Nanobody mutations against a Bacteroides large polyvalent protein-associated domain-containing protein

The binder covered a helical, strongly acidic face of the target. E14, E33, E38, D42, E64 and E67 supplied much of the negative charge, and F35, L43, F65 and L68 gave nonpolar patches between them. The target was a large polyvalent protein-associated domain-containing protein from Bacteroides, and the sequence used may be only one domain of it. The binder was a nanobody, a single antibody domain that makes most of its contacts through three loops, CDR1 to CDR3.

Target sequence: MKKEQIDWQAYRKELLSSLSNERLWSLGCPSGENFHLENIADLEDEIAAIDRGDFDMILEKHEEFPELFDDCLLSDSDFPTTISNNPGEN

Starting nanobody: QVQLQESGGGLVQPGGSLRLSCAASGFTLSKYKSRWYRQAPGEEREFVAFISSDDGNTNYADSVKGRFTISRDNGKNTLYLQMNSLKPEDTAVYFCVAQYFSRKESWGQGTQVTVSS

A model of the two together, with the target as the first chain:
């Protein structure tokens, strides 16, 4: 998985949505059963990594699970890898 | 393909012990957060025990603390629940659950534990 193929803002939005749910569920848990705190810490670490531009940390962490990013892939139209206009036309 | 299969359930007398196993296939279990849940007839699923992915930190429901131990054998790709000092209220179907990061959980089919005199 190449970092240029990933819509990092879409991924960040997914992380925020998951974080909101984990925080809500954590409030409803007895303290000895609160595994949601581990999930919160994991999500916060990756959000912070996106905000500092450390995308390689995220890709290395998830190298065995590339399908994690399936809903956050950029299309070919988001990569101008094909020149579709001719210089000098209109 | 992610698959979880529980085993080791059965009928046991109060005060007895059982060890549940959850064999994982299609993925590396040590990279997953793992849990045991249980469900008695007519009840909602109840959290039992948690083990974190990398460092093996654990948490337990208050009702099982000191009696149950969650562990993972990475060489066998298997999650365990050692259940000691079993009580009739521990009677339930026990499920192992694995979650990669914050993604959708994978659930086993369950194994029945019955504690009865």
């Amino acid at each position: 998985m190449k970092k240029e193929q990933i819509d990092w803002q879409a991924y960040r939005k997914e992380l925020l949505s998951s974080l909101s749910n984990e925080r809500l569920w954590s409030l409803g848990c007895p303290s000895g059963e609160n595994f949601h705190l581990e999930n919160i810490a994991d999500l916060e670490d990756e959000i912070a990594a996106i905000d500092r531009g450390d995308f390689d940390m995220i890709l290395e962490k998830h190298e065995e699970f590339p399908e994690l990013f399936d809903d956050c892939l950029l299309s070919d139209s988001d990569f101008p890898t094909t020149i579709s206009n001719n210089p000098g036309e209109n | 393909q992610v698959q979880l299969q529980e085993s080791g359930g059965g009928l046991v007398q109060p005060g007895g012990s059982l060890r549940l196993s959850c064999a994982a296939s299609g993925f590396t279990l040590s990279k997953y957060k793992s849990r045991w849940y249980r469900q008695a007839p007519g009840e909602e699923r109840e959290f039992v025990a948690f083990i974190s992915s990398d460092d093996g930190n654990t948490n337990y429901a208050d009702s099982v603390k000191g009696r149950f131990t969650i562990s993972r054998d990475n060489g066998k790709n298997t999650l365990y629940l050692q259940m000691n000092s079993l009580k009739p209220e521990d009677t339930a179907v026990y499920f192992c659950v694995a979650q990669y990061f914050s993604r959708k959980e994978s659930w086993g089919q369950g194994t029945q534990v019955t504690v009865s005199s």

Residues are numbered sequentially along each chain as shown, not by an antibody scheme. Structures and binding outcomes alike were computed by a prediction model, and nothing here was measured in an assay.

In the starting model, K33 of CDR1 reached N39 and D42 of the target, while R35 of CDR1, F50 of CDR2 and F47 of the framework lay against F35. In CDR3, Y100 met K61, H62 and F65, F101 sat among L15, D42, L43, K61, H62 and L68, and R103 paired with E14. Each candidate below changed the best design so far, called the parent.

The predicted affinity conferred by K33R with S52A trailed that of the parent, which was kept. K33 in CDR1 had bonded to N39 and formed a salt bridge with D42; R33 kept the N39 contacts but lost the salt bridge. Position 52 in CDR2 lay at the edge of E38 before and after. The lost charge pair may have contributed, but the two mutations were not separated.

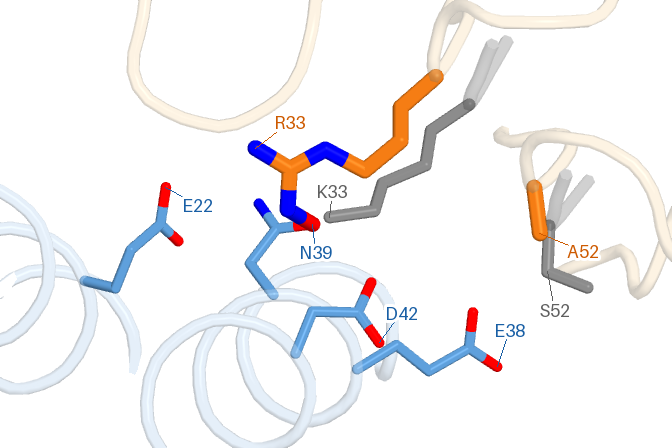
Close-up of K33R and S52A, with the old side chains in gray, the new ones in orange and target residues E22, E38, N39 and D42 in blue. The close-ups each come from a single predicted structure, whose polar contacts are dashed; only those that persist from model to model count as bonds in the text.

Relative to the parent, R35I with Y100I left the predicted association with the target about the same, so the parent stayed. I35 in CDR1 still lay against F35 of the target. In CDR3, Y100 had hydrogen-bonded to H62 and to the backbone of K61; I100 kept only the contact with F65. Since isoleucine is nonpolar, it could hold the F65 contact without the polar ones, which may be why little changed.

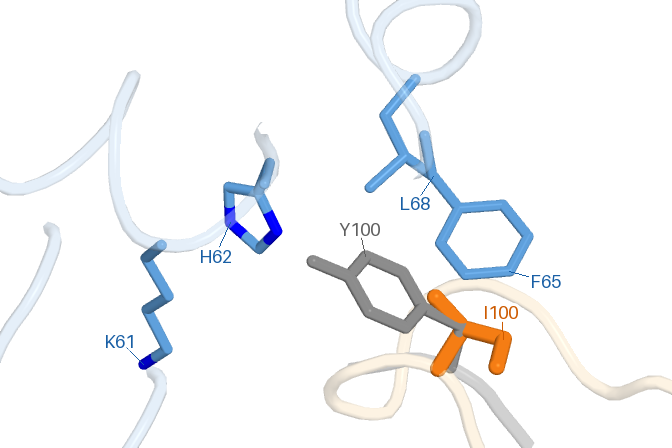
Close-up of Y100I near target residues K61, H62, F65 and L68.

The thing to know about Q99N is that it was predicted to weaken the interaction with the target, and the parent was retained. Q99, at the start of CDR3, had only grazed E22 and N39, and the shorter N99 grazed N39 alone. Nearby, Y100 lost its contacts with H62 and F101 lost L15, while V2 and F27 gained F65. These shifts do not clearly explain the result.

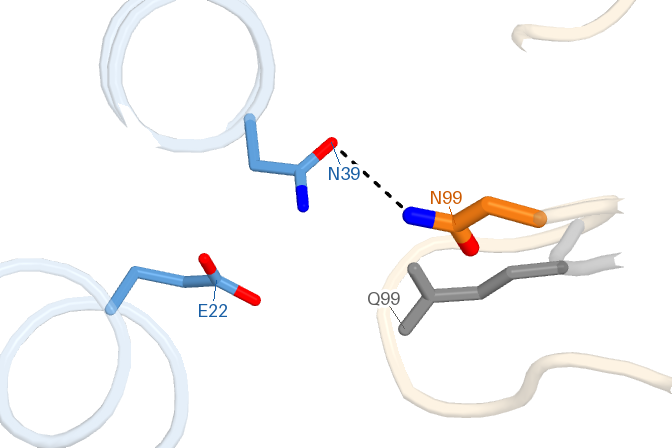
Close-up of Q99N near target residues E22 and N39.

R103K in the binder was expected to leave affinity for the target about intact, and it was not carried forward. R103, late in CDR3, had formed a salt bridge with E14, a hydrogen bond to the backbone of L68 and a contact with the L68 side chain. K103 kept only that last contact. The polar contacts of R103 were probably worth little in this parent.

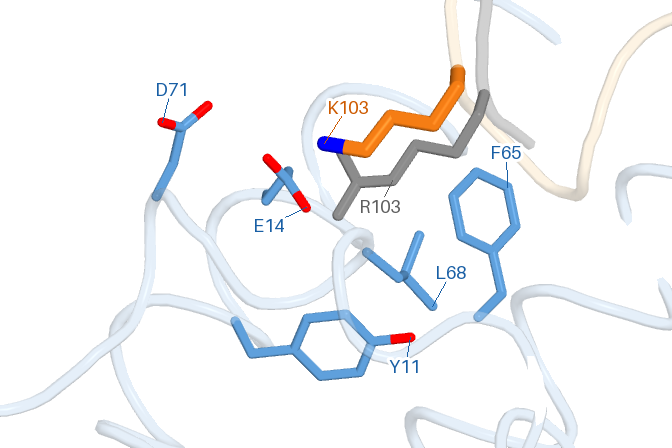
Close-up of R103K near target residues Y11, E14, F65, L68 and D71.

The predicted affinity conferred by F101Y with R103Y roughly equaled that of the parent, which stayed in place. Y101 kept much of the pocket around L15, D42 and L43 and added hydrogen bonds to E46, K61 and the backbone of D42. Y103 gave up the salt bridge with E14 and lay against E67 and L68. The whole binder also shifted: K33 paired with E22 instead of D42, and R35 left F35. With so much moving at once, neither mutation can be judged alone.

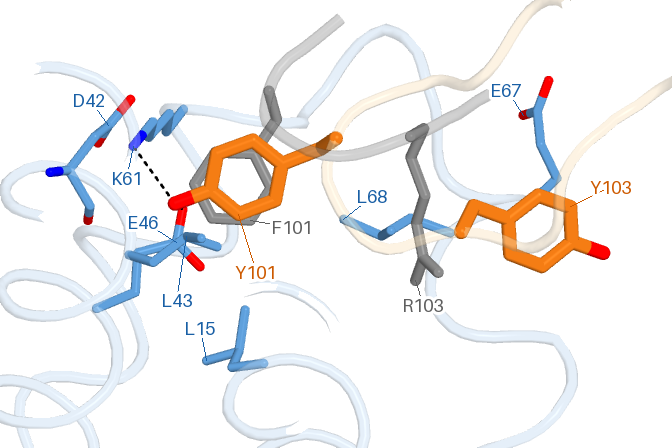
Close-up of F101Y and R103Y near target residues L15, D42, L43, E46, K61, E67 and L68.

Relative to the parent, K33R with N59F did not noticeably alter the predicted association with the target, and the parent was kept. R33 held both N39 and D42, as K33 had. N59 in CDR2 had made only slight contact with G32, whereas F59 lay against E33, N34 and F35. Against that, F50 lost E38, and D62 of the binder came near E33, placing two negative charges close together. Gains and losses may have offset each other.

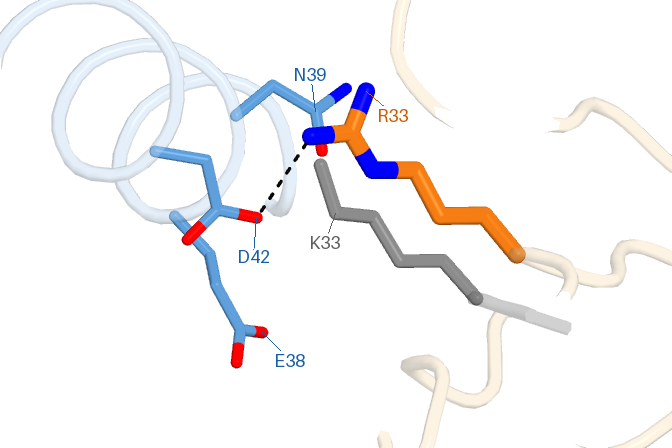
Close-up of K33R near target residues E38, N39 and D42.

The thing to know about N59V with S102N is that the pair was predicted to strengthen the interaction with the target, and it became the new parent. V59 in CDR2 rested against E33 and F35, where N59 had made almost no contact. In CDR3, S102 had touched L43; N102 instead touched S18 and hydrogen-bonded to it. The salt bridge between K33 and D42 was lost along the way. Valine's nonpolar side chain suits F35, which may have helped, but the pair was never split.

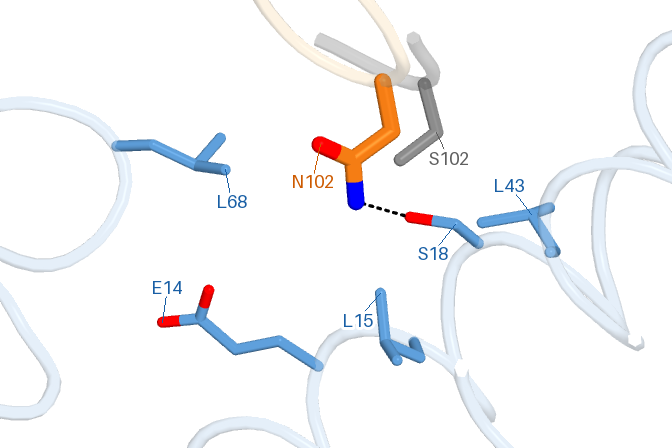
Close-up of S102N near target residues E14, L15, S18, L43 and L68.

Y32R in the binder was expected to lower affinity for the target by a large margin, so the parent did not change. Y32 in CDR1 had lain at the edge of F65. R32 made closer contact with F65 and added a salt bridge with E64, which on paper looks like a gain. K33 lost its contact with the N39 side chain, and Y100 lost H62. The missing aromatic ring may matter more here than the added charge pair.

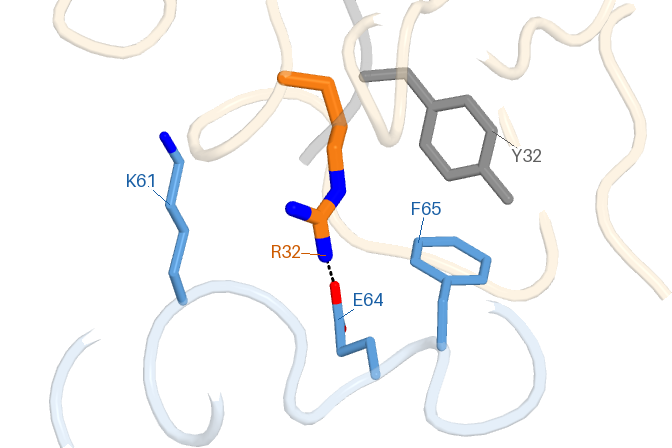
Close-up of Y32R near target residues K61, E64 and F65.

The predicted affinity conferred by N57R was about equal to that of the parent, which was retained. N57 in CDR2 had hydrogen-bonded to E38, and R57 formed a salt bridge with the same residue. One polar contact replaced another, which probably left little net gain.

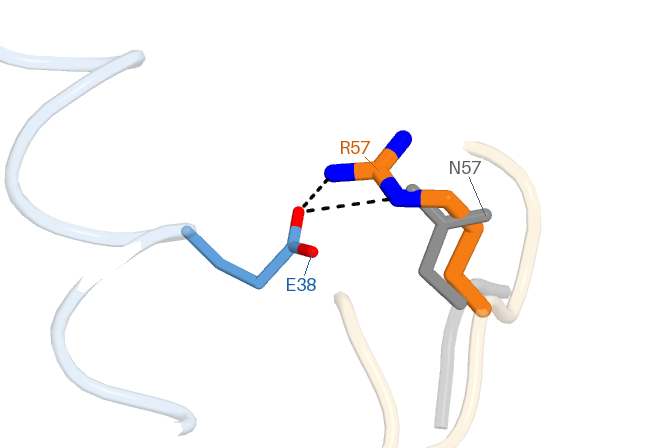
Close-up of N57R near target residue E38.

Relative to the parent, K31H left the predicted association with the target about as it was, and it was not carried forward. K31 in CDR1 had sat at the margin of E64, while H31 hydrogen-bonded to it. A single polar contact at this spot seems to have carried little weight.

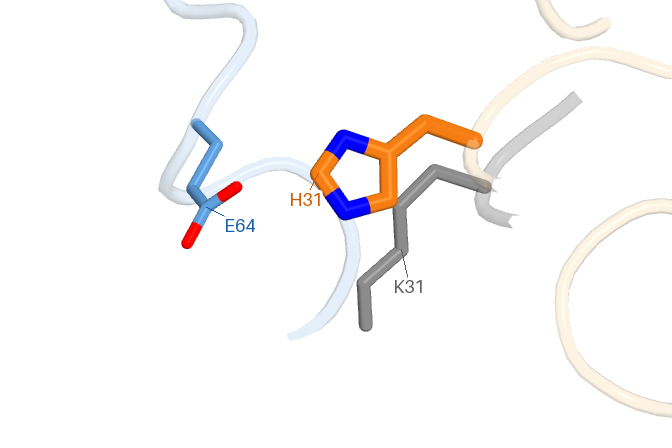
Close-up of K31H near target residue E64.

The thing to know about Y100E with F101Y is that the pair was predicted to weaken the interaction with the target, and the parent stayed. In CDR3, Y100 had bonded to H62 and lain against F65; E100 kept only F65. F101 had filled the pocket around L15, D42, L43, E46, H62 and L68, but Y101 touched only L68. N102 also lost its hydrogen bond to S18. A new negative charge near the acidic E64 is a plausible part of the cause, though F101Y came with it.

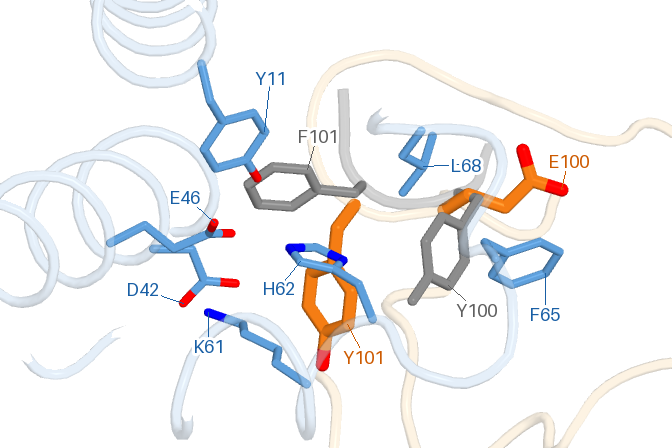
Close-up of Y100E and F101Y near target residues Y11, D42, E46, K61, H62, F65 and L68.

F50L in the binder was expected to lower affinity for the target greatly, and the parent was kept. F50 in CDR2 had lain against both F35 and E38. L50 still reached F35 but no longer touched E38. Leucine is smaller and has no aromatic ring, so it probably made a poorer partner for F35.

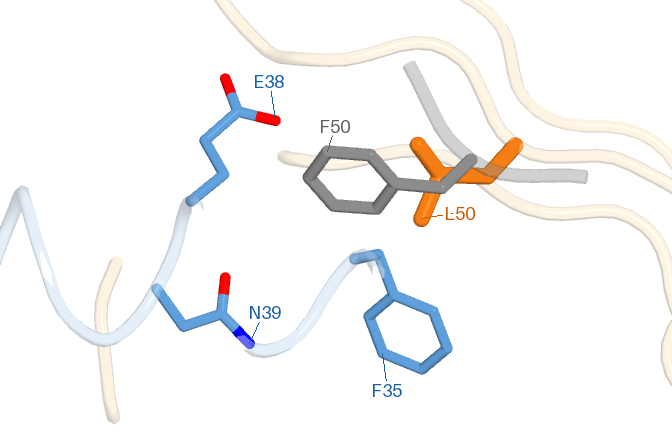
Close-up of F50L near target residues F35, E38 and N39.

The predicted affinity conferred by F101M with N102Y trailed that of the parent by a wide margin, and the parent did not change. F101 had sat in the pocket lined by L15, L43 and L68, and N102 had bonded to S18. For the double mutant the model could not place the binder reliably, so there are no new contacts to compare. The result counts against the pair, without showing which mutation was responsible.

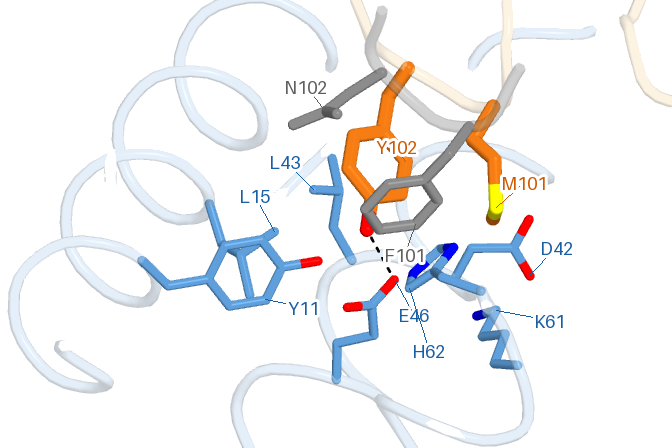
Close-up of F101M and N102Y near target residues Y11, L15, D42, L43, E46, K61 and H62.

Relative to the parent, F50I with F101G greatly weakened the predicted association with the target, and the parent was retained. F50 had covered F35 and E38, and F101 had filled its pocket in CDR3. Again the model settled on no trustworthy arrangement. Both mutations removed an aromatic ring, and glycine has no side chain at all, so a loss of nonpolar contact is likely, with the shares unknown.

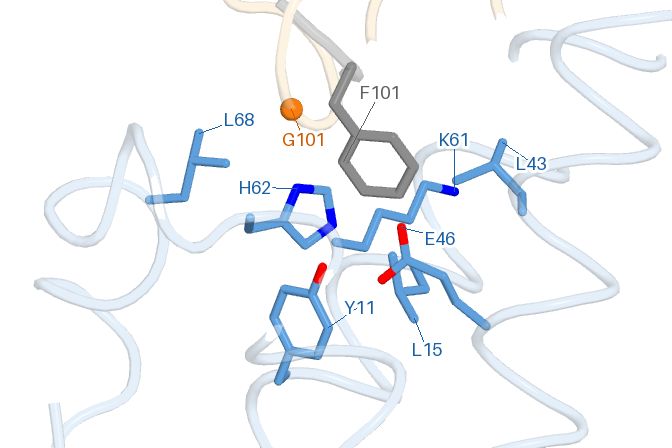
Close-up of F101G near target residues Y11, L15, L43, E46, K61, H62 and L68.

The thing to know about V59R is that it was predicted to strengthen the interaction with the target, and it became the new parent. V59 in CDR2 had rested against E33 and F35. R59 kept both, added N34, formed a salt bridge with E38 and hydrogen-bonded to the backbone of S31 and N34. Arginine's positive charge suits this acidic edge, and its length probably let it hold F35 and E38 together. This mutation was tried alone, so the predicted gain belongs to it.

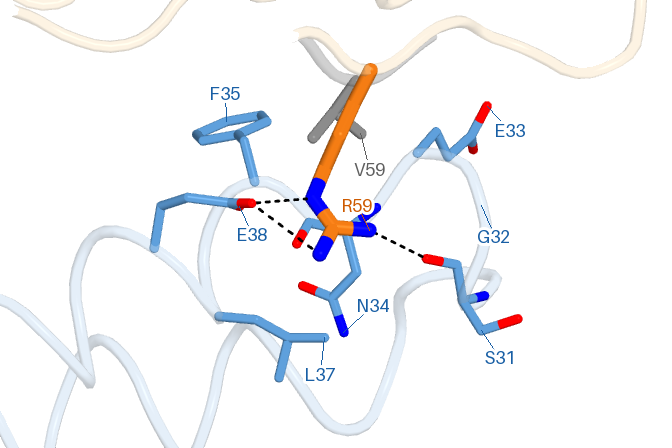
Close-up of V59R near target residues S31, G32, E33, N34, F35, L37 and E38.

Y32N in the binder was expected to lower affinity for the target by a large margin, so the parent stayed. Y32 had lain at the edge of F65, and N32 only skimmed E64 and F65. V2 and F27 moved onto F65 and T28 bonded to E64, but K33 lost its hydrogen bond to N39 and Y100 lost H62. As with Y32R, the loss of the aromatic ring is the likeliest common factor, although the slight contact made by Y32 does not account for so large a drop.

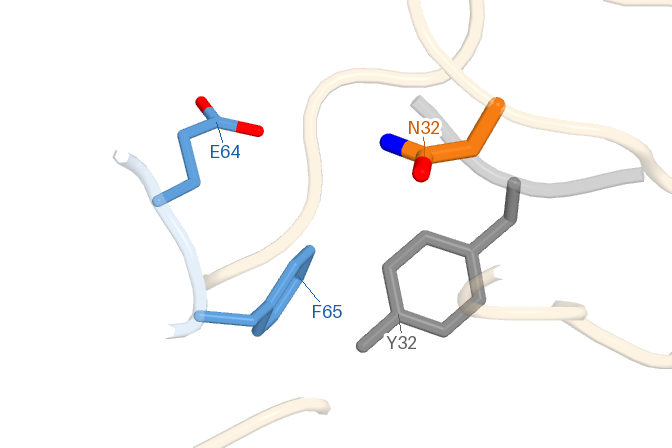
Close-up of Y32N near target residues E64 and F65.

The predicted affinity conferred by K33L trailed that of the parent, which was kept. In this parent, K33 in CDR1 hydrogen-bonded to N39 and lay against it. L33 made only slight contact with N39 and D42. Leucine's side chain cannot form a hydrogen bond or a charge pair, which probably explains the loss beside these polar residues.

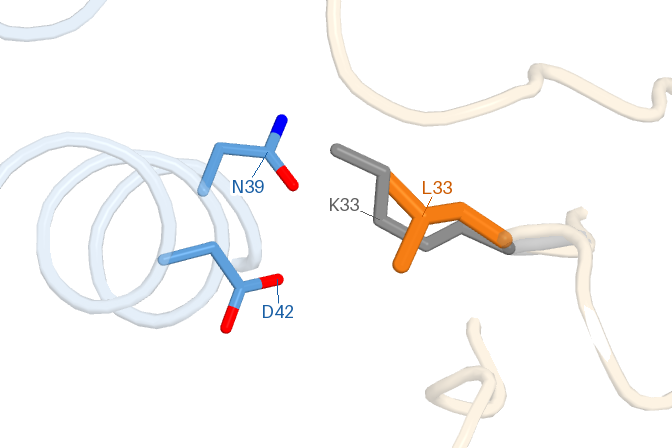
Close-up of K33L near target residues N39 and D42.

Relative to the parent, Y100L with F101H strengthened the predicted association with the target, and the pair was carried forward. L100 kept F65 but gave up H62. H101 left most of the pocket that F101 had filled and touched only L68. V2 and F27 gained F65, and the backbone of T28 hydrogen-bonded to E64. Those same gains had also appeared in weaker candidates, so the contacts do not explain the improvement, and the pair was not separated.

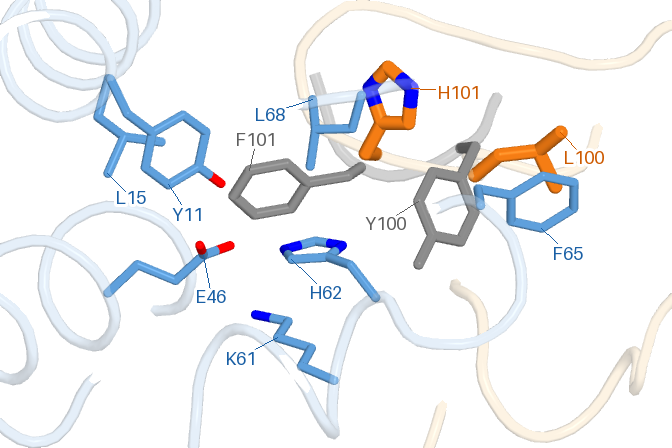
Close-up of Y100L and F101H near target residues Y11, L15, E46, K61, H62, F65 and L68.

The thing to know about R35K with F50L is that the pair was predicted to weaken the interaction with the target greatly, and the parent stayed. K35 in CDR1 still lay against F35, as R35 had. L50 kept F35 but lost E38, and N57 and R59 lost part of their hold on E38 too. The smaller, non-aromatic L50 is a likely contributor, since F50L alone had been costly in an earlier parent. The share of R35K is unknown.

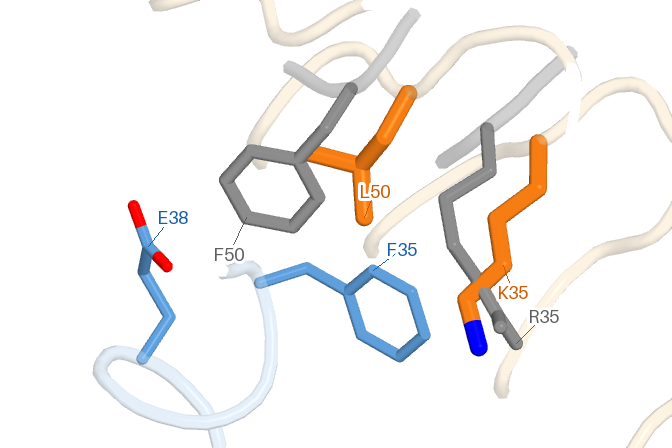
Close-up of R35K and F50L near target residues F35 and E38.

The best design overall was therefore the parent carrying N59R, Y100L, F101H and S102N relative to the start, and it was predicted to bind far better than the starting nanobody. In its model, R59 held S31, N34 and E38, K33 held N39 and D42, and N102 held S18. R103 paired with E14 and D71, and K104 with E67. V2, F27, Y32 and L100 gathered around F65, while F47, F50 and R35 met F35.

Best design: QVQLQESGGGLVQPGGSLRLSCAASGFTLSKYKSRWYRQAPGEEREFVAFISSDDGNTRYADSVKGRFTISRDNGKNTLYLQMNSLKPEDTAVYFCVAQLHNRKESWGQGTQVTVSS

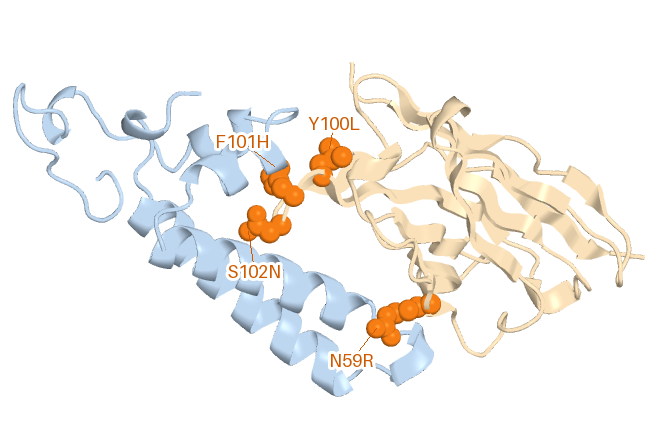
The whole complex of the best design, with the target in pale blue, the binder in pale orange and the side chains that differ from the start as orange spheres.

What this target wants, as far as the predictions go, is a binder that pairs aromatic and nonpolar side chains with F35 and F65 and sets positive charge against the acids around them. The clearest demands fell at positions 50 and 32. Phenylalanine is favored at 50: leucine alone was very costly, and both other candidates that replaced F50 also did badly. Tyrosine is favored at 32, where neither arginine nor asparagine could stand in for it, even though arginine gained a salt bridge.

Position 59 favors a long, positively charged side chain that can reach E38 while staying against F35. Arginine there improved on valine in a direct comparison. Position 33 favors a side chain that can bond to N39 and, in some models, pair with D42. Lysine is the safe choice and leucine a poor one; arginine did no better than hold level, and only in company with other mutations.

In CDR3 the lessons are less certain. Position 100 seems to favor a nonpolar side chain against F65: leucine was part of a winning pair, isoleucine was part of a neutral one, and glutamate was part of a losing one. Histidine at 101 and asparagine at 102 belong to the best design, but each arrived with a partner, so their separate worth is unknown. Glutamine is favored over asparagine at 99, for reasons the contacts do not show.

Positions 31, 57 and 103 looked more forgiving. Histidine at 31, arginine at 57 and lysine at 103 each left the prediction about level, though each was tested in an earlier parent. The predictions advise against small or non-aromatic replacements at 50, loss of the ring at 32 and a purely nonpolar side chain at 33. They also hint that added negative charge near E64 is unwise. A new contact in a model is a weak guide by itself, since several candidates gained contacts with E64 or F65 and were still predicted to bind worse.